User: The target is an EH domain of Pan1, an actin cytoskeleton-regulatory complex protein from Aspergillus fumigatus.

Target sequence: DQAKFEQLFKSAVGDSQTMDGEKAKELLLRSRLPGSELSKIWVLSDTTKSGQLFFPEFALAMYLCNLRITGRELPSTLPDKIKNEVSGM

Starting antibody Fv: VH: QVQLVQSGAEVKKPGASVKVSCKASGYTVTDYDMNWMRQAPGQGLEWMGWISPLLGLITYADKFQGRVTFTLDTSISTAYMELSRLRSDDTAVYYCARLKYVTKSGGVAADIWGQGTLVTVSS VL: DVVMTQSPLSLPVTLGQPASISCRSSQSLVDSEGDSSLHWYLQKPGQSPQLLIYLASNRYSGVPDRFSGSGSGTDFTLKISRVEAEDVGVYYCMQTHELPDTFGQGTKLEIK

Structure prediction before any mutation:
Amino acid sequence: DQAKFEQLFKSAVGDSQTMDGEKAKELLLRSRLPGSELSKIWVLSDTTKSGQLFFPEFALAMYLCNLRITGRELPSTLPDKIKNEVSGM
Amino acid sequence: QVQLVQSGAEVKKPGASVKVSCKASGYTVTDYDMNWMRQAPGQGLEWMGWISPLLGLITYADKFQGRVTFTLDTSISTAYMELSRLRSDDTAVYYCARLKYVTKSGGVAADIWGQGTLVTVSS
Amino acid sequence: DVVMTQSPLSLPVTLGQPASISCRSSQSLVDSEGDSSLHWYLQKPGQSPQLLIYLASNRYSGVPDRFSGSGSGTDFTLKISRVEAEDVGVYYCMQTHELPDTFGQGTKLEIK
């Protein structure tokens, strides 16, 4: 799954290190999840609050989409360990 | 010529599994999502779930959760649906269908359907 | 789940006469762009379903112009201006607005 998401990320951003919010929104909408759930996923995934996603944040967003698609609940907040690992550079 | 060609009819006993193939040609299979549906004899259509190769996402309808698996072999452009622990009420024609994006917000319509695969489950 | 209700379920029609099929959804199918994710299919005898109309009113490629779709939100109609023998089959509406995708019960069109 990480390899699949890395390939998708690279194809979307080319040589850039980040995916802008409009591109990320476009990809998340293809998940077929309701907009209200995608908004929650975005808030959880944009750990740097930059409006752009590095690959770890993109991978987190895709993981959270999969949680909802499989019927599992989103966390209300990320555990601090996960938040630090995703946002830490 | 965009086509989805499914494997042939199967006869199974209760408790068995069936694996239906759906071979795509005329387009790149990883560029589109795919629905799986079924239709019991004389009945309407029922959605079984959906696979997105691009996003790496799979959703199963609640009714089939735990009994159905979707897979994709991109090297031969072939999707599979496997349904286990078959019962007589699983007798149906099974369809794969390509999902085409029809809006910028991710809306889809199933535009190309396979020819269908009859699975008969009889004791 | 979004429930799709078709009427009538059986539709005998004289050749050359118009036909009309209704589909109602249990909730609005309008997306953020104003489109209704409602599609119409024809399943001819012995065949797989084929797409006729997508997003309520758009005719799919190759579909004769005697087929038209209308409606928005929760109320949708498929019309055939002049029924031909090749139009025989079962018509389904399908929504893709919210998972799971759901279908109407089908309307069997027959020549009388």

Where does the antibody sit?

Reply: On a mostly helical surface that includes target L8, L29, R30, S31, M62, N66 and I69, plus the loop residue R32. CDR-H2 covers much of it, CDR-H3 meets R30, and CDR-L3 gathers around R32. All structures and effects on binding here are a prediction model's plausible guesses, not measurements. Antibody residues are marked VH or VL and numbered sequentially along each chain; unmarked residues are the target's.

User: What happens in the first trial, VH W50D+T59V?

Reply: Predicted binding is reduced, so the starting design remains the incumbent. In CDR-H2, VH W50 lies against S31 and R32, while VH T59 grazes I69. The mutant cannot be placed reliably, leaving its contacts unknown.

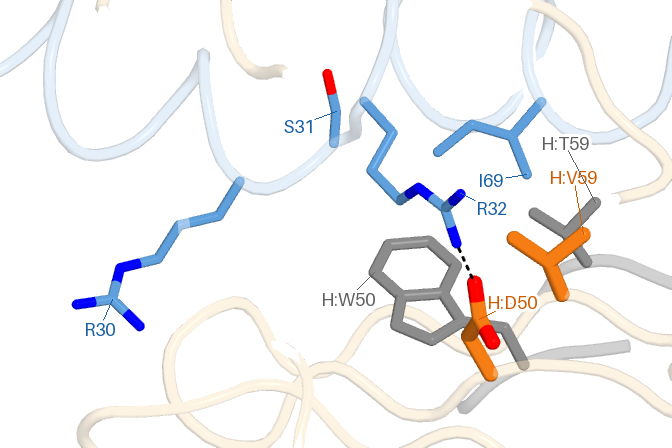
VH W50D+T59V near target R30, S31, R32 and I69, with old side chains gray, new ones orange and target residues blue. These views use one predicted model apiece and draw its polar contacts as dashes; the text goes by what most predictions agree on, which may be fewer bonds.

User: And VH W50D alone?

Reply: Predicted binding is about unchanged, and the incumbent stays. This suggests that VH T59V contributes to the previous loss, alone or in combination. The pose is again uncertain, so nothing shows aspartate pairing with R32.

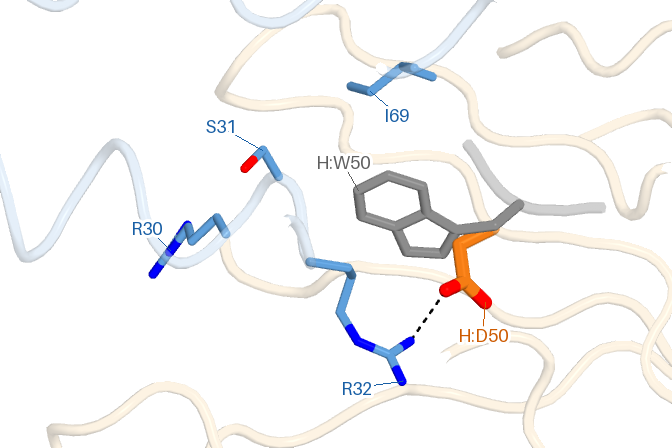
VH W50D beside target R30, S31, R32 and I69.

User: What about VH D31E+S105D?

Reply: The pair is predicted to strengthen binding slightly and becomes the incumbent. In CDR-H3, VH D105 rests against L29, which serine only brushes. VH position 31 has no lasting contact either way. The closer fit at L29 may help, but neither mutation is tested alone.

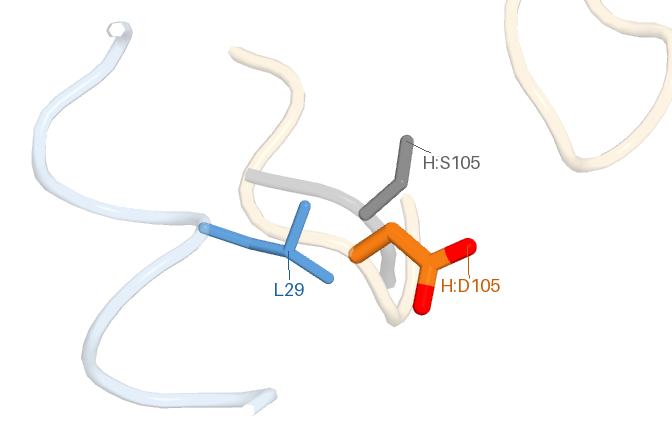
VH S105D beside target L29.

User: How does VH Y101F fare?

Reply: It is predicted to be harmless, but is not kept. Phenylalanine lacks the hydroxyl yet still lies against R30, suggesting that the ring supplies this contact. VH L54 gains contact with R30, while VH D105 leaves L29 and VL T96 loses its backbone hydrogen bond to R32.

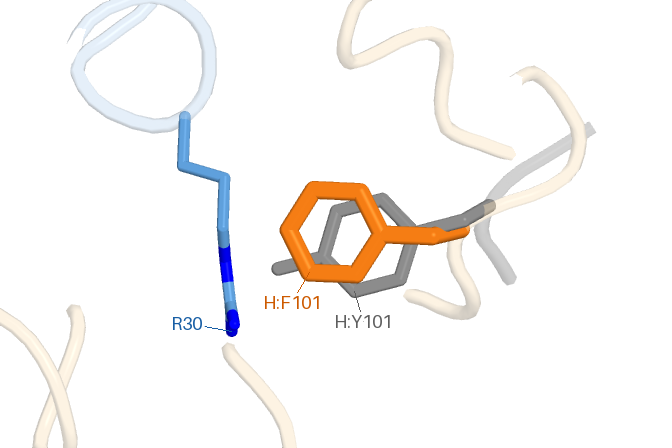
VH Y101F beside target R30.

User: What does VL L99R do?

Reply: It is predicted to weaken binding and is dropped. VL L99, in CDR-L3, nestles against R32. An arginine there could repel the target's arginine, though the mutant has no dependable pose to confirm this.

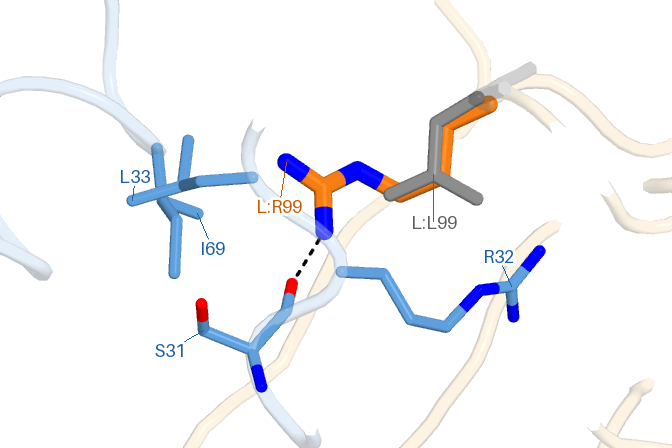
VL L99R near target S31, R32, L33 and I69.

User: And VH E31D+Y32D+Y101R with VL H97L?

Reply: Predicted binding is essentially unchanged, so the incumbent stands. VH R101 keeps the contact with R30 but brings like charges together. Possibly in compensation, VH D31 and VH D32 now skim R30, and VH D33 forms a salt bridge with it. VH L54 also reaches R30, and the VH P53 backbone hydrogen-bonds to K4, but VH L57 loses I69. VL position 97 makes no steady contact.

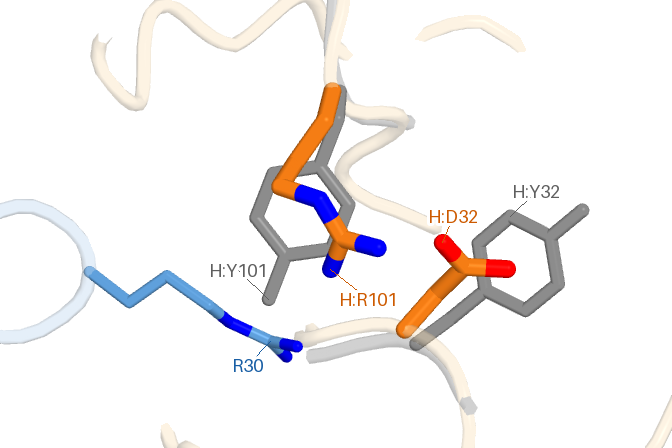
VH Y32D+Y101R around target R30.

User: What comes of VH Y101R+D105S?

Reply: This pair is predicted to be harmful and is discarded. It removes the ring against R30 and the aspartate against L29. Repulsion from R30, without added acidic neighbors, is a plausible cause, but the new placement is unresolved.

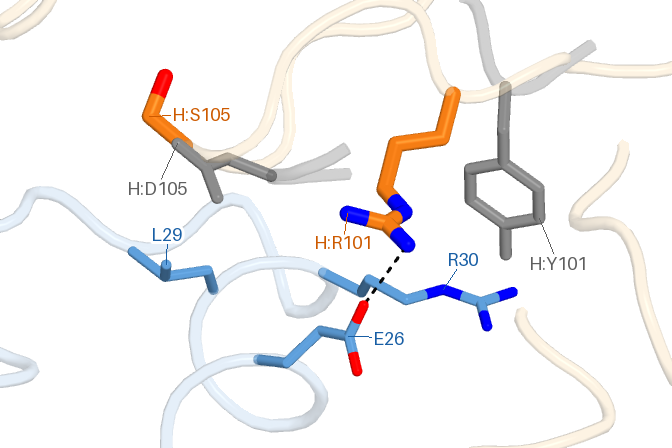
VH Y101R+D105S near target E26, L29 and R30.

User: How about VH E31D+D105S with VL D35T+E98Q?

Reply: Predicted binding is slightly improved, making this the incumbent. VH returns to its starting sequence, with VH D31 just brushing R30 and VH S105 brushing L29, and VH Y101 gains a hydrogen bond to the R30 backbone. Both VL mutations remove negative charges, but neither position steadily touches the target before or after, so any benefit is presumably indirect.

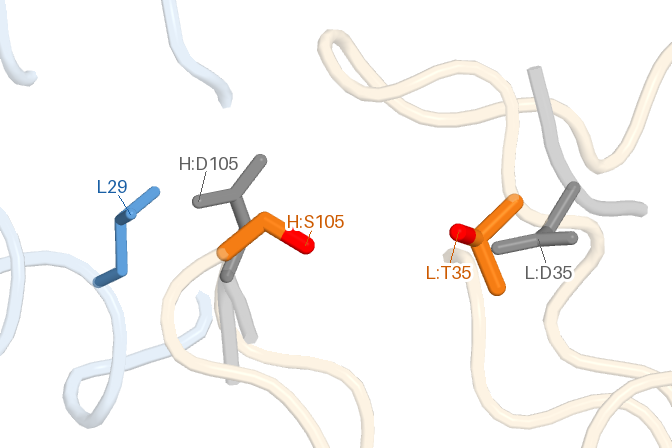
VH D105S and VL D35T, shown with target L29.

User: What follows from VH G106Y?

Reply: It is predicted to weaken binding, so glycine stays. Where glycine grazes L29, tyrosine lies against L29, L33 and P34 and hydrogen-bonds to the backbone of L33 and G35. VH L57 also gains M62, and VH T59 gains I69. These added contacts do not explain the loss; perhaps CDR-H3 needs glycine's backbone freedom.

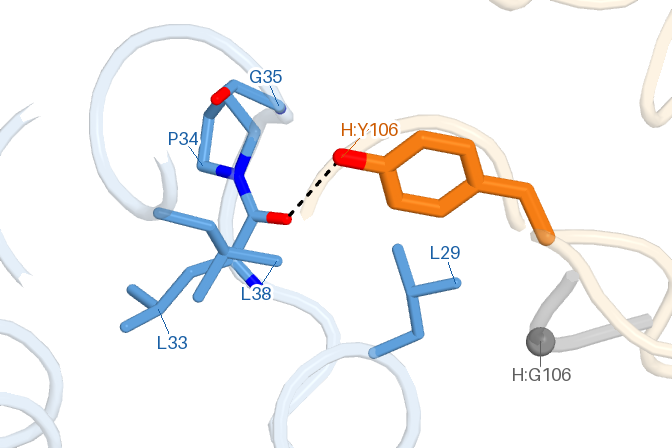
VH G106Y near target L29, L33, P34, G35 and L38.

User: And VH L57Y+Y101F?

Reply: Predicted binding holds about level, and neither mutation is kept. VH Y57 retains leucine's contacts with S31 and I69, adds C65 and N66, and hydrogen-bonds to the M62 backbone. The VH L55 backbone also bonds to K4. However, VH F101 cannot make tyrosine's hydrogen bond to R30, and VH L54 loses L8, so gains and losses may cancel.

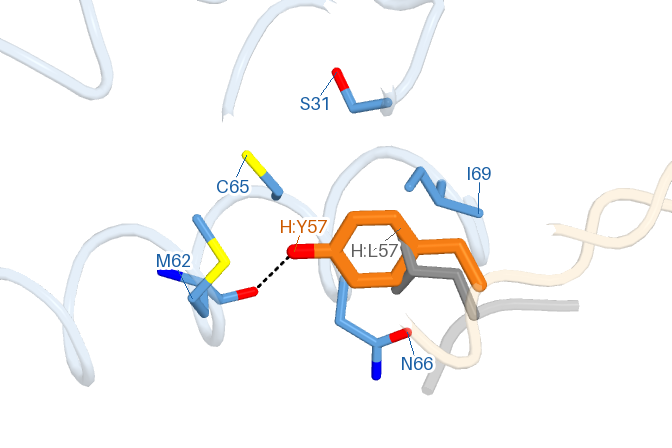
VH L57Y among target S31, M62, C65, N66 and I69.

User: What does VH L55N change?

Reply: Predicted binding is much the same, and the incumbent remains. Leucine's packing against R30 and M62 gives way to hydrogen bonds with the backbone of L27 and R30. The VH T30 backbone bonds to R30 while VH Y101 loses its bond there, and VH L54 and VH L57 gain L27 and C65, respectively. It looks like an even trade.

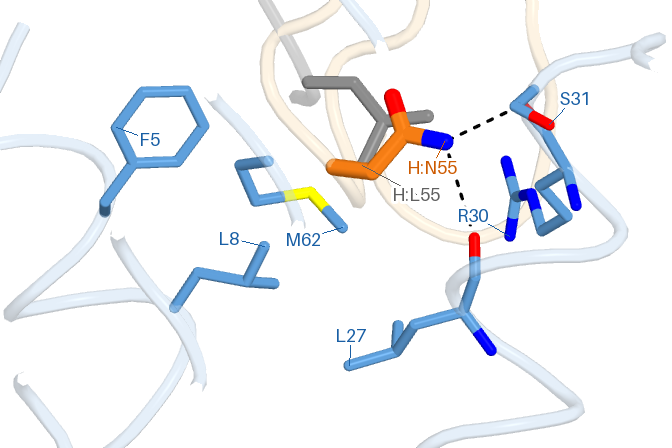
VH L55N near target L27, R30, S31 and M62.

User: How does VH S52N do?

Reply: It is predicted to strengthen binding and joins the incumbent. Serine at this CDR-H2 position makes no lasting contact, whereas asparagine hydrogen-bonds to the R30 backbone. VH L55 gains S31, VH V108 meets R32, and VH T59 bonds to the I69 backbone, although VH Y101 gives up its hydrogen bond. The longer amide probably spans a gap that serine cannot, helping to seat the loop.

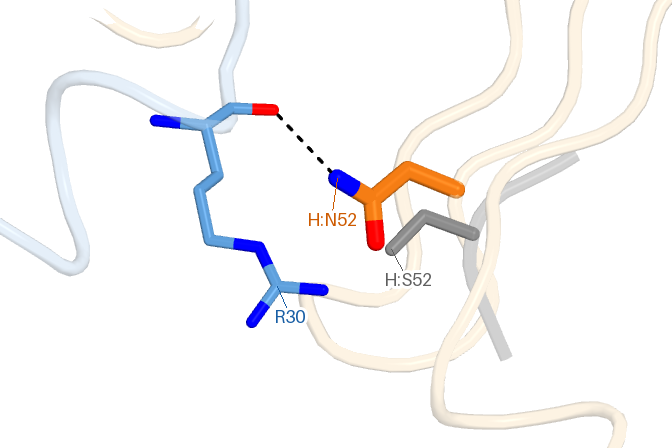
VH S52N beside target R30.

User: What about VH L54D+G56L+Y101D with VL D101G?

Reply: Predicted binding is greatly reduced, and the set is rejected. It replaces the leucine against L8 and the ring against R30 with aspartates, adds bulk near K4 and N66, and removes the VL D101 salt bridge to R32. Any of these could hurt, but the trial does not separate them and yields no trustworthy pose.

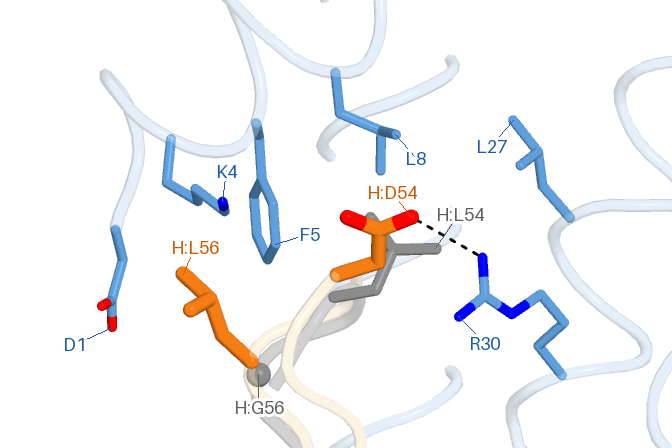
VH L54D+G56L near target K4, F5, L8, L27 and R30.

User: And VH S105Y with VL V30L?

Reply: Together they are predicted to be harmless, but are not carried forward. Tyrosine makes fuller contact with L29 than serine and hydrogen-bonds to E22, while VL position 30 stays out of steady contact. Extra contact at this edge appears to add little.

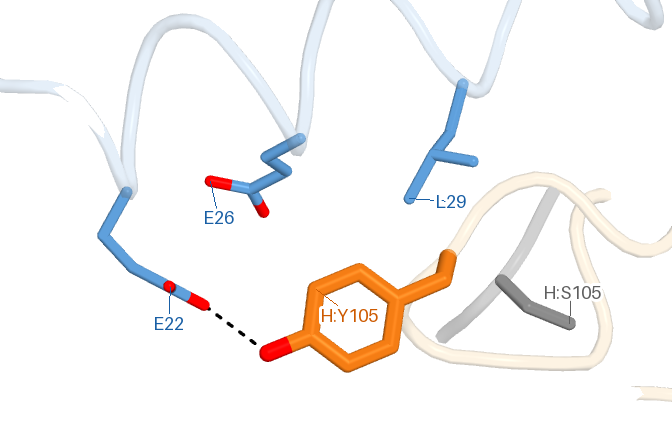
VH S105Y near target E22, E26 and L29.

User: What happens with VH L57F+S105Y+G107S and VL S37A?

Reply: The combination is predicted to be harmful, so the incumbent stays. VH F57 adds I69 to leucine's contacts, VH Y105 only skims K25 and L29, and the other mutated positions make no steady contact. VH T30 and VH D33 gain polar contacts with R30, but VH L55 trades R30 and S31 for L8, and VH T59 loses its bond to I69. A shifted CDR-H2 may be responsible.

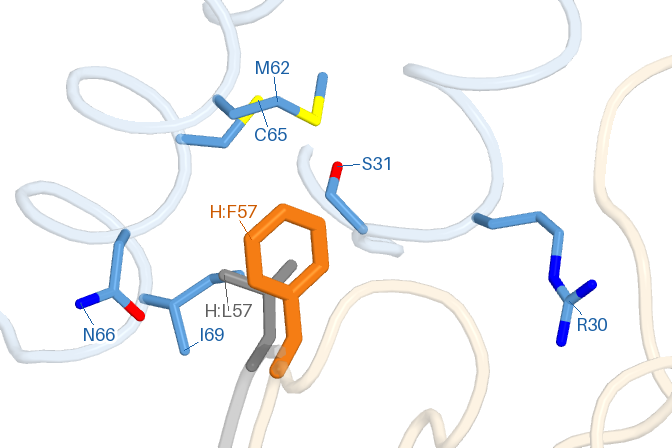
VH L57F among target S31, M62, C65, N66 and I69.

User: How about VH L57I+K104Y+G106M with VL T96W?

Reply: These are predicted to weaken binding sharply and are dropped. They reshape the side chain against S31, C65 and N66, add bulk near L29, and put tryptophan where the VL T96 backbone bonds to R32. Crowding is possible, but without a reliable pose the cause remains open.

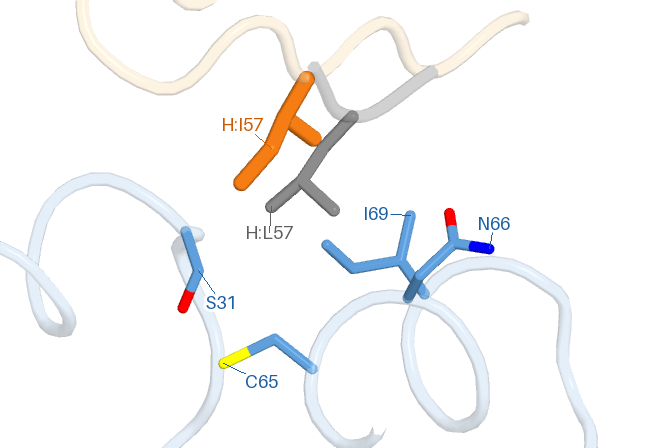
VH L57I near target S31, C65, N66 and I69.

User: Which design is best overall?

Reply: The one carrying VH S52N and VL D35T+E98Q. Its predicted binding is greatly improved over the start, and its modelled interface is moderately confident.

Final sequences: VH: QVQLVQSGAEVKKPGASVKVSCKASGYTVTDYDMNWMRQAPGQGLEWMGWINPLLGLITYADKFQGRVTFTLDTSISTAYMELSRLRSDDTAVYYCARLKYVTKSGGVAADIWGQGTLVTVSS VL: DVVMTQSPLSLPVTLGQPASISCRSSQSLVDSEGTSSLHWYLQKPGQSPQLLIYLASNRYSGVPDRFSGSGSGTDFTLKISRVEAEDVGVYYCMQTHQLPDTFGQGTKLEIK

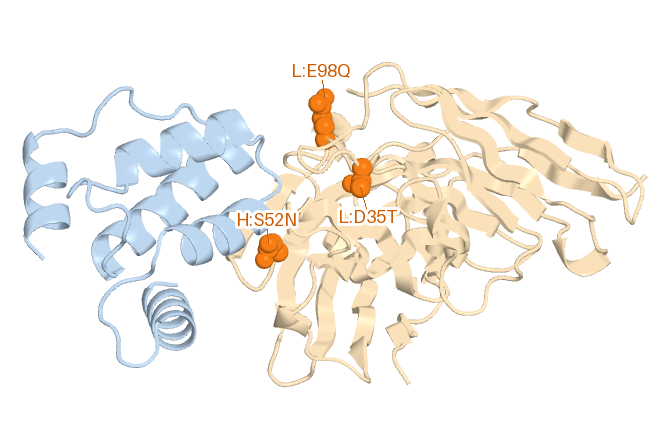
The final complex, with the target pale blue, the binder pale orange, and the side chains of VH S52N and VL D35T+E98Q as orange spheres.

User: What does this target want from a binder?

Reply: The predictions favor a grip centered on R30, S31 and R32. At R30, they favor an amide reaching the backbone from VH N52, the clearest single gain, and an aromatic ring at VH position 101. Around R32, they favor an acidic partner at VL D101, a nonpolar side chain at VL L99 and a backbone hydrogen bond from VL T96. VH W50 and VH V108 also line this spot, though the tryptophan appears replaceable.

VH L54, VH L55 and VH L57 supply nonpolar contact with the helices, while VH T59 bonds to the I69 backbone. Before VH S52N is added, asparagine is tolerated at VH position 55, as is tyrosine at VH position 57 alongside VH Y101F. Neutral residues at VL positions 35 and 98 seem mildly helpful as a pair.

The predictions argue against positive charge facing R32, or facing R30 without acidic neighbors, and against bulk at VH G106 or stripping several central contacts at once. More contacts alone do not ensure stronger predicted binding.